User: A single phenylalanine sits among the aliphatic and basic side chains of this binding site. The target is a bacterial YcgL domain-containing protein, and the design is a 94-residue minibinder.

Target: MKPIKHLYLHFIDGQRLALRFPQQAEDPVEVARGIRKQLESPCLSIEVDGDLLLIPRSSIKYLQITPAPLSLPDITVVGAELID

Starting binder: GPDDEEKIRFDDEVFARLLNVPADKDDDFVVVATDDDEDEEGASAIYAGTLPSTYLSAILLVILLFFQFQGDSDDDPFITEEELQEIIEILRNA

Computed backbone of the complex, before any changes:
């Protein structure tokens, strides 16, 4: 059984939003086209629990995936630890 | 068709390959994997892009595709080689 993956959006003001996507899409090309079209606007639009979130892309500082995928890009720095 | 090369399991390896498409340009984004020993099944991966913002958009596309296509399913979905190439083309035009 695979662990559930969470996507964290870290914002430039220091806040963060944790998301999961429980539903599996069937057509990856149509999903990619839809996302590309959505990214043509300055806001990322996400439906969460019946609400619509509009997130300006410029407000995102970085993205986090937990747990890390088993395969990572070659440029990955490994073994960092977060400290308070 | 009767060959294995037409179907590809969309696993973490394919995800990493797609992330490399926008990374053709040196120094445009950083990936950091953290180590978290406390009962979590793995480290976090942190994806950050630098200017211009179009590279962050390409990273967002790959990450959102990964989450929406895989979902919470225990099974990795399958993608054809033609579909994979079309996604790569979409990424190059993003």
């Amino acid at each position: 059984m695979k662990p559930i993956k969470h996507l964290y959006l870290h914002f430039i003001d220091g806040q963060r939003l944790a998301l999961r996507f429980p539903q599996q899409a069937e057509d990856p090309v149509e999903v990619a086209r839809g996302i590309r079209k959505q990214l043509e606007s300055p806001c990322l639009s996400i439906e969460v629990d019946g609400d619509l979130l509009l997130i300006p892309r410029s407000s995102i500082k970085y993205l986090q995936i937990t747990p890390a995928p088993l395969s990572l890009p070659d440029i990955t720095v490994v073994g960092a630890e977060l400290i308070d | 068709g009767p060959d294995d090369e037409e179907k590809i399991r969309f696993d973490d390896e394919v995800f990493a390959r797609l992330l490399n498409v926008p990374a053709d340009k040196d120094d445009d984004f950083v990936v950091v994997a953290t180590d978290d020993d406390e009962d979590e099944e793995g480290a976090s991966a942190i994806y950050a892009g630098t200017l211009p913002s179009t590279y962050l958009s390409a990273i967002l596309l790959v990450i959102l595709l990964f989450f929406q296509f895989q979902g919470d399913s225990d099974d990795d979905p399958f993608i054809t080689e033609e579909e994979l190439q079309e996604i790569i083309e979409i990424l190059r035009n993003a």

How should I read the results?

Model: The structures, and whether each change helps or hurts binding, are computed predictions that no measurement confirms. Each trial makes binder swaps in the template, the best design so far, and is compared with it.

User: Trial 1 is V32E/I46V/L61F/F69V. Binder L61 nestles against target A32, I35, R36 and L39. What happens?

Model: The swaps are predicted to destabilize the complex severely, and the template stays. No reliable pose emerges, so crowding by the phenylalanine is only a guess.

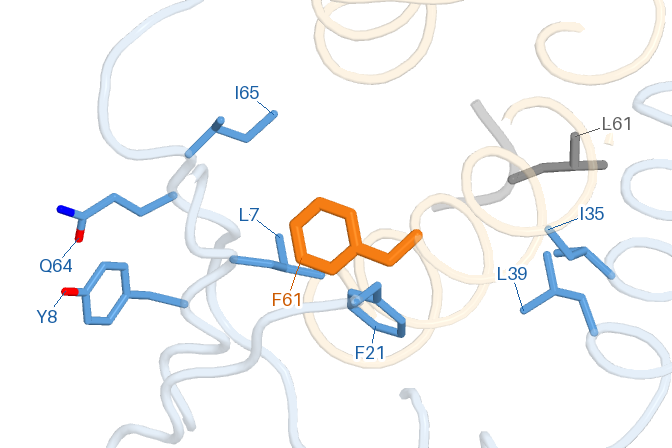
L61F laid onto the earlier pose near target I35 and L39, with the old side chain gray, the new orange and target residues blue. Here and below, any dashes link polar atoms that lie close in one sampled model; the text follows the consensus of the predictions, so the two can differ.

User: Trial 2 is D12N/I46A/L56A/I90M. Binder D12 hydrogen-bonds to the target's L70 backbone, and I46 touches target Y62.

Model: The predicted effect is strongly negative, so none is kept. Placement is again uncertain, though shrinking two hydrophobic side chains may cost packing.

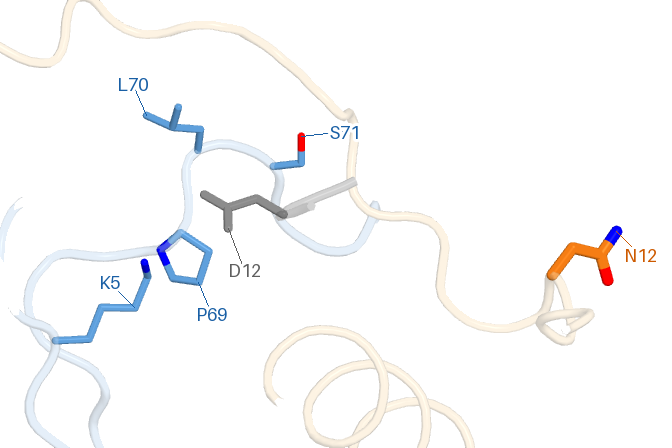
D12N laid onto the earlier pose near target P69, L70 and S71.

User: What about trial 3, E40P/A43S/A45L/A94V? Binder A43 and A45 make backbone bonds to target A68 and I65, while A94 has no lasting contact.

Model: The modelled interface improves, and this becomes the template. V94 reaches target R36, but the other new residues hold no steady contact here, so the gain is largely unexplained.

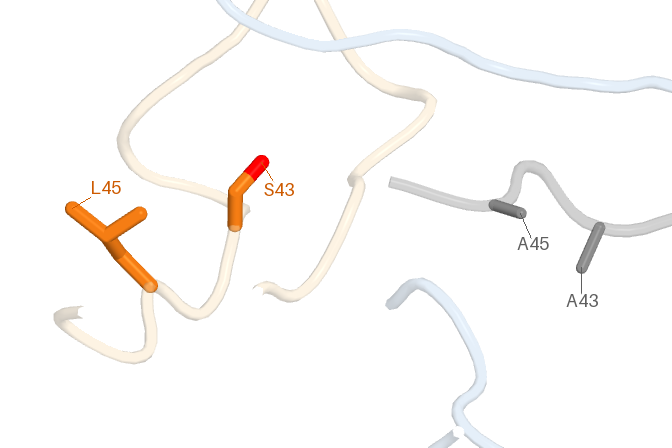
A45L and A43S, with the old binder laid onto the new pose and no target residue close enough to draw.

User: Trial 4 is S57D/F66Y/Q68L. On the binder's second helix, S57 hydrogen-bonds to target R57, F66 touches target K5, and Q68 lies against target F21 and V31.

Model: This set is predicted to strengthen binding and carries forward. D57 forms a salt bridge with target R57, while Y66 and L68 keep their predecessors' partners. Charge pairing and a leucine in greasy surroundings could both contribute.

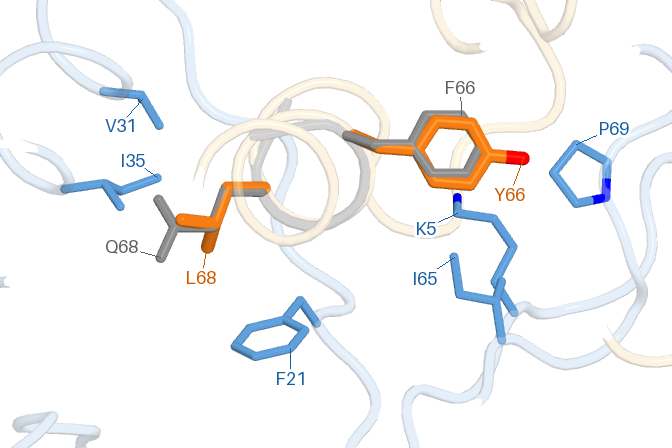
Q68L and F66Y with target K5, F21 and V31.

User: Trial 5 is V31A/V32I/A33Y/E89D. Binder V31 and A33 make backbone bonds to target V77, and A33 also touches target L72 and V78.

Model: These swaps are predicted to stabilize the complex and join the template. Y33 additionally reaches target A68, though it gives up backbone bonds to G79 and A80. A31 gains one to target I75, and binder V30 settles against I75 and V77. Fuller coverage of this loop may explain the gain.

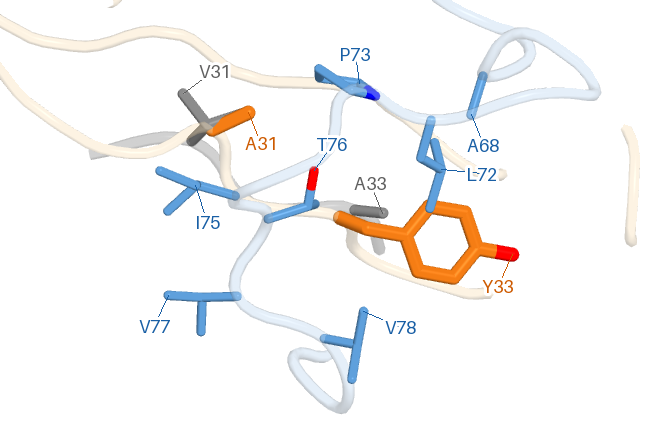
A33Y and V31A with target A68, L72, I75, V77 and V78.

User: Trial 6 is D12M/Y33E/I46M/L51V. Binder Y33 covers target A68, L72 and V78, and D12 bonds to the target's L70 backbone.

Model: The modelled interface deteriorates sharply, leaving the template unchanged. M12 loses that bond, and E33 lets go of A68 and V78. A charge probably suits this nonpolar patch poorly.

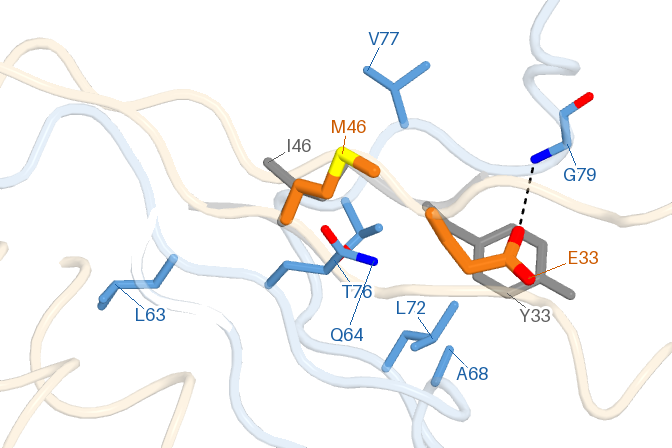
Y33E and I46M with target Q64, A68, L72 and V77.

User: And trial 7, A16V/S43Y/Y66V/D74E? In this template, binder S43 hydrogen-bonds to the target's A68 backbone, and Y66 leans on target K5.

Model: The combination is predicted to diminish binding greatly and is dropped. The model cannot place the binder with confidence, so the cause stays open.

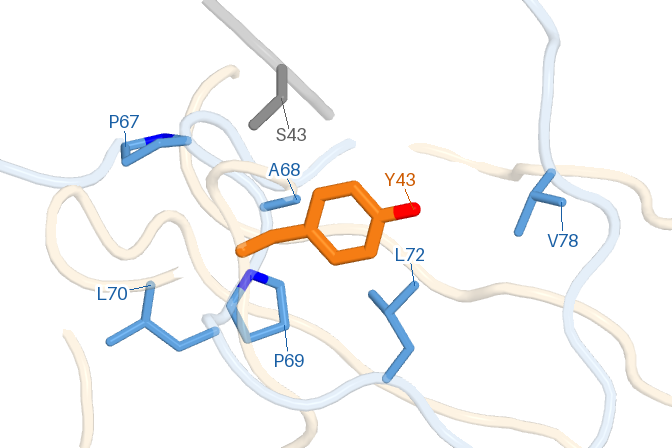
S43Y laid onto the earlier pose near target P67, A68 and P69.

User: Trial 8 is N20Q/Y33A/E83P/E86S. Binder Y33 lies on the target's A68 and L72, and E86 pairs with target R33.

Model: It is predicted to weaken binding, so the template stands. A33 regains backbone bonds but touches neither A68 nor L72, and S86 has no salt bridge. Either loss could matter, as could proline in the third helix.

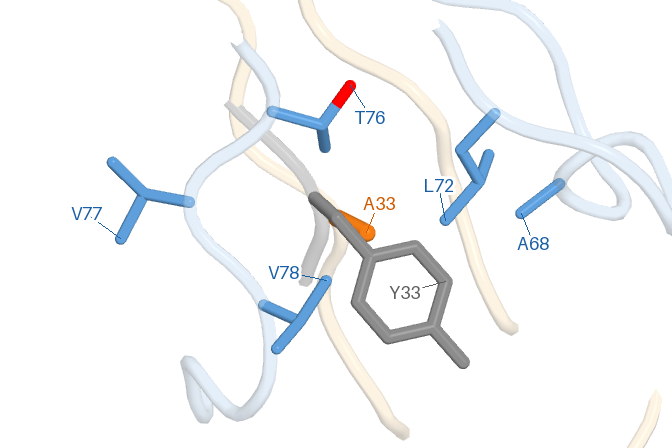
Y33A with target A68, L72 and V78.

User: Trial 9 is I32F/D57E/L68F/D74M. Binder L68 meets target F21 and V31, D57 pairs with target R57, and binder D74 bonds to the target's K2 backbone.

Model: The predicted effect is heavily negative, and nothing carries over. F68 adds target I35 and E57 keeps the salt bridge, but M74 loses its bond. The ring may be too bulky, though the contacts hardly explain so large a drop.

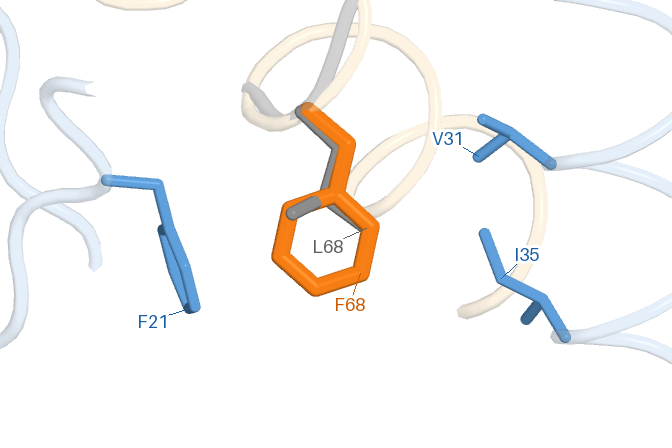
L68F with target F21, V31 and I35.

User: Trial 10 is Y47F/L65F/F69L. Binder Y47 pairs backbones with target L63, while L65 and F69 flank target P28.

Model: The modelled interface deteriorates, and the template holds. F65 spreads onto target A32 and I35, so more contact need not mean a better fit. Binder V30 slips off the target, but that recurs with unrelated swaps and explains little.

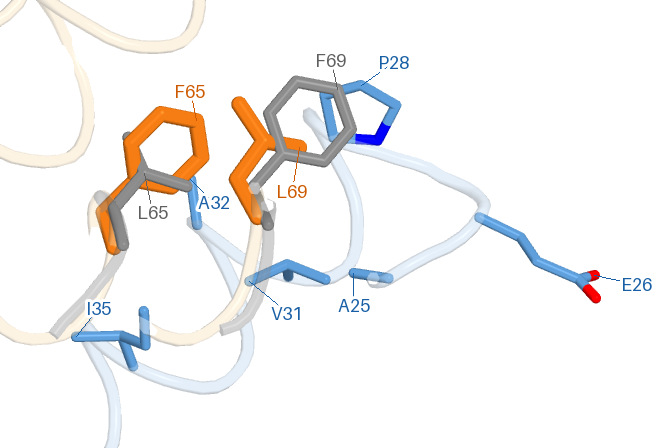
L65F and F69L with target P28, V31, A32 and I35.

User: Trial 11 is L45I/Y47V/F67Y/F69M. Binder L45 now touches target I65, P69 and P73, and F67 sits among target K5, H6, L7, F21 and I65.

Model: These are predicted to destabilize the complex and are set aside. Y67 adds a bond to the target's H6 backbone, but I45 shifts from I65 and P73 toward A68 and L72. Beta-branched side chains may fit this strand less well.

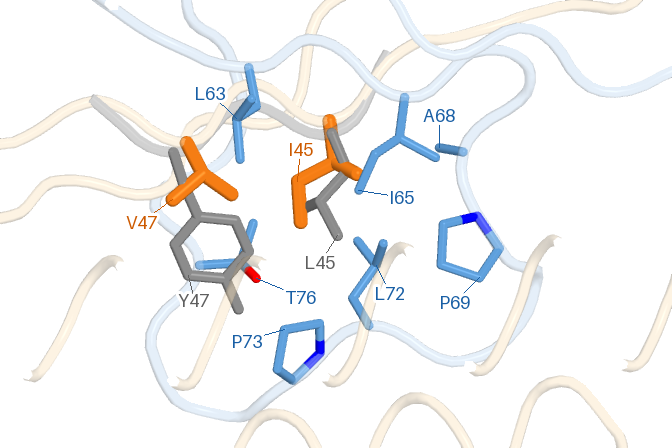
L45I and Y47V with target L63, I65, P69 and P73.

User: How does trial 12, N20D/L61M/L68Y/D75Y, fare? Binder N20 hydrogen-bonds to target D74, L61 touches the target's A32–L39 helix, and L68 contacts target F21 and V31.

Model: It is predicted to weaken binding considerably and is discarded. D20 puts acid beside acid, M61 loses target A32 and L39, and Y68 loses V31. Repulsion and poorer packing are both plausible.

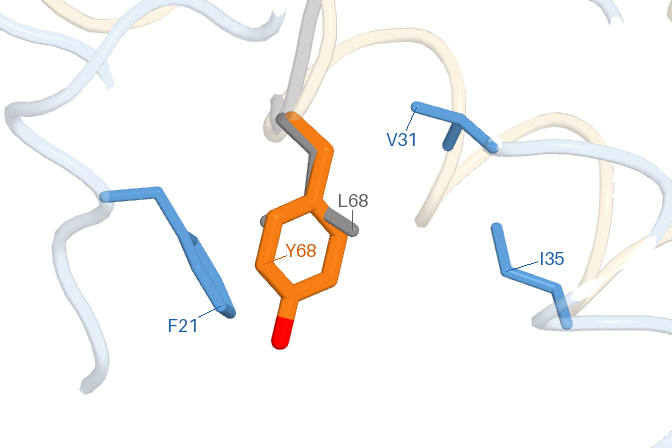
L68Y with target F21, V31 and I35.

User: Trial 13 is T50K/Q70P/Q85N. Of these binder residues, only Q70 steadily engages the target, bonding to K5 and Q24.

Model: The predicted effect is negative, so the template remains. P70 merely grazes those partners. Proline cannot donate hydrogen bonds and may distort the helix end, making it the likeliest cause.

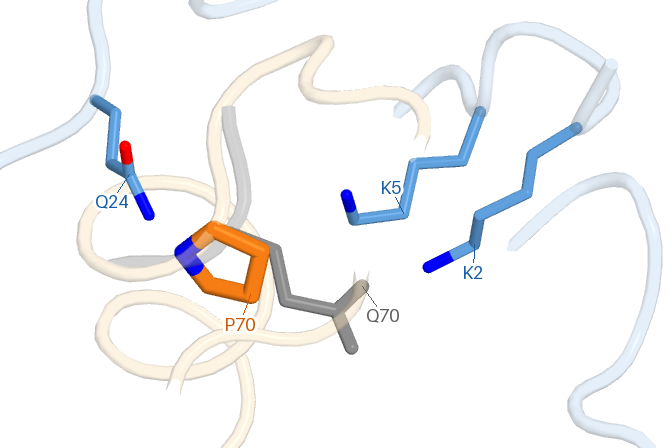
Q70P with target K2, K5 and Q24.

User: Trial 14 is D57L/Y66L/D72Q/E86D. Binder D57, D72 and E86 pair with target R57, R20 and R33 respectively, and Y66 touches target K5.

Model: The set is predicted to diminish binding sharply and is not kept. Those salt bridges all vanish, and L66 leaves K5. Lost charge pairing is the probable reason, with D86 apparently too short to reach.

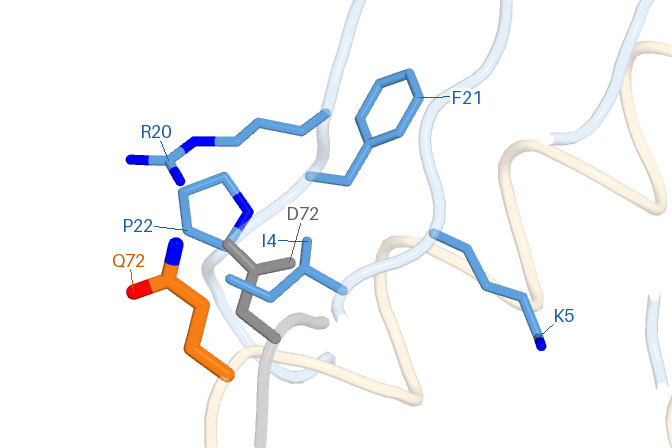
D72Q with target I4, R20 and P22.

User: Trial 15 is D12R/Y47L/L61M/E86P. Binder D12 holds the target's L70 backbone, L61 rests on its A32–L39 helix, and E86 pairs with its R33.

Model: The modelled interface deteriorates badly, and the template is retained. Binder R12 loses the hydrogen bond, M61 again misses A32, and P86 forfeits the salt bridge while probably straining its helix.

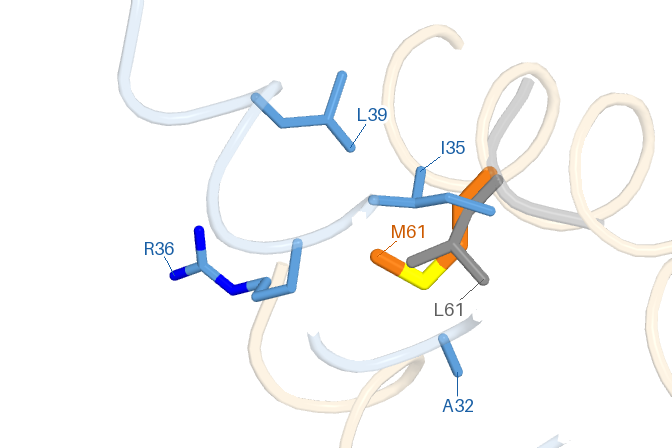
L61M with target A32, I35, R36 and L39.

User: Trial 16 is S43G/L64M/D75F/V94I. Binder S43 bonds to target A68, L64 touches target I35, and D75's backbone bonds to target Q24.

Model: The variant is predicted to weaken binding and goes no further. M64 adds target F21, but G43 lacks serine's side-chain bond and F75 leaves Q24. Looser loop anchoring may outweigh the added packing.

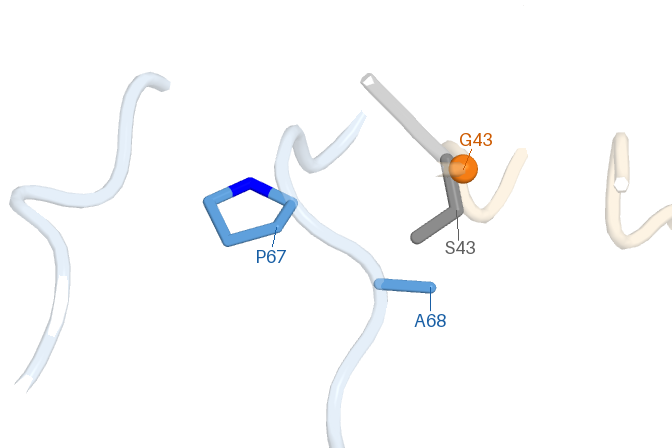
S43G with target P67 and A68.

User: Trial 17 is I32L/L60S/E83M. Binder L60 lies against target L44 and L63, and E83 sits by target D27 and V29.

Model: They are predicted to destabilize the complex greatly, so the template stays. No trustworthy pose results, although serine could leave those target leucines poorly covered.

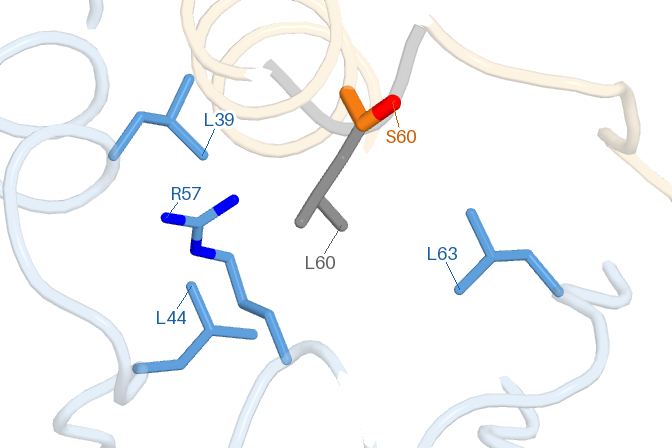
L60S laid onto the earlier pose near target L39, L44 and L63.

User: Trial 18 is Y33I/F67L/D76N/E86D. Binder Y33 and F67 cover nonpolar patches, while D76 and E86 pair with target K2 and R33.

Model: The predicted effect is negative, and the swaps are left out. I33 only brushes target A80, L67 loses target H6 and I65, and both salt bridges go. Reduced reach and lost charge pairing probably share the cost.

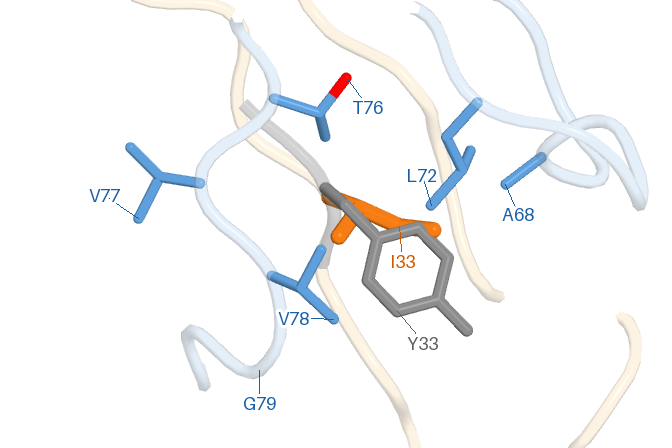
Y33I with target A68, L72 and V78.

User: Which design comes out best overall?

Model: The template from trial 5, which also carries the swaps of trials 3 and 4. It is predicted to boost binding greatly over the start, and its modelled interface is confident.

Final binder: GPDDEEKIRFDDEVFARLLNVPADKDDDFVAIYTDDDEDPEGSSLIYAGTLPSTYLDAILLVILLYFLFQGDSDDDPFITEEELQEIIDILRNV

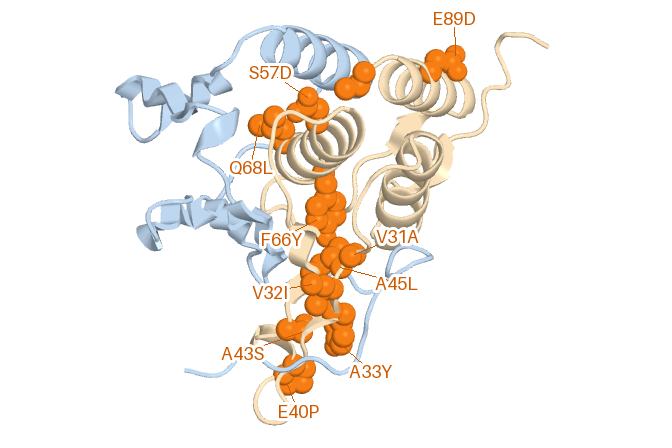
The final complex, target pale blue and binder pale orange, with side chains that differ from the start as orange spheres.

User: So what does this target want?

Model: Swaps came in groups, so single preferences are inferences. The predictions favor a hydrophobic binder helix, with leucines at 60, 61, 65 and 68 and phenylalanine at 67, covering target L7, F21, V31, I35 and L63. Binder positions 45 and 47 pair backbones with the target's L63–I65 strand, with leucine and tyrosine favored there. Binder A31 and Y33 follow the target's loop around V77, the ring covering A68 and L72.

Around that core, they favor acids at binder 57, 72, 76 and 86, facing target R57, R20, K2 and R33, and hydrogen-bonding side chains at 12, 20, 43 and 70. They disfavor rings at binder 61, 65 or 68, prolines in the contacting helices, a shortened acid at 86, and an acid facing target D74.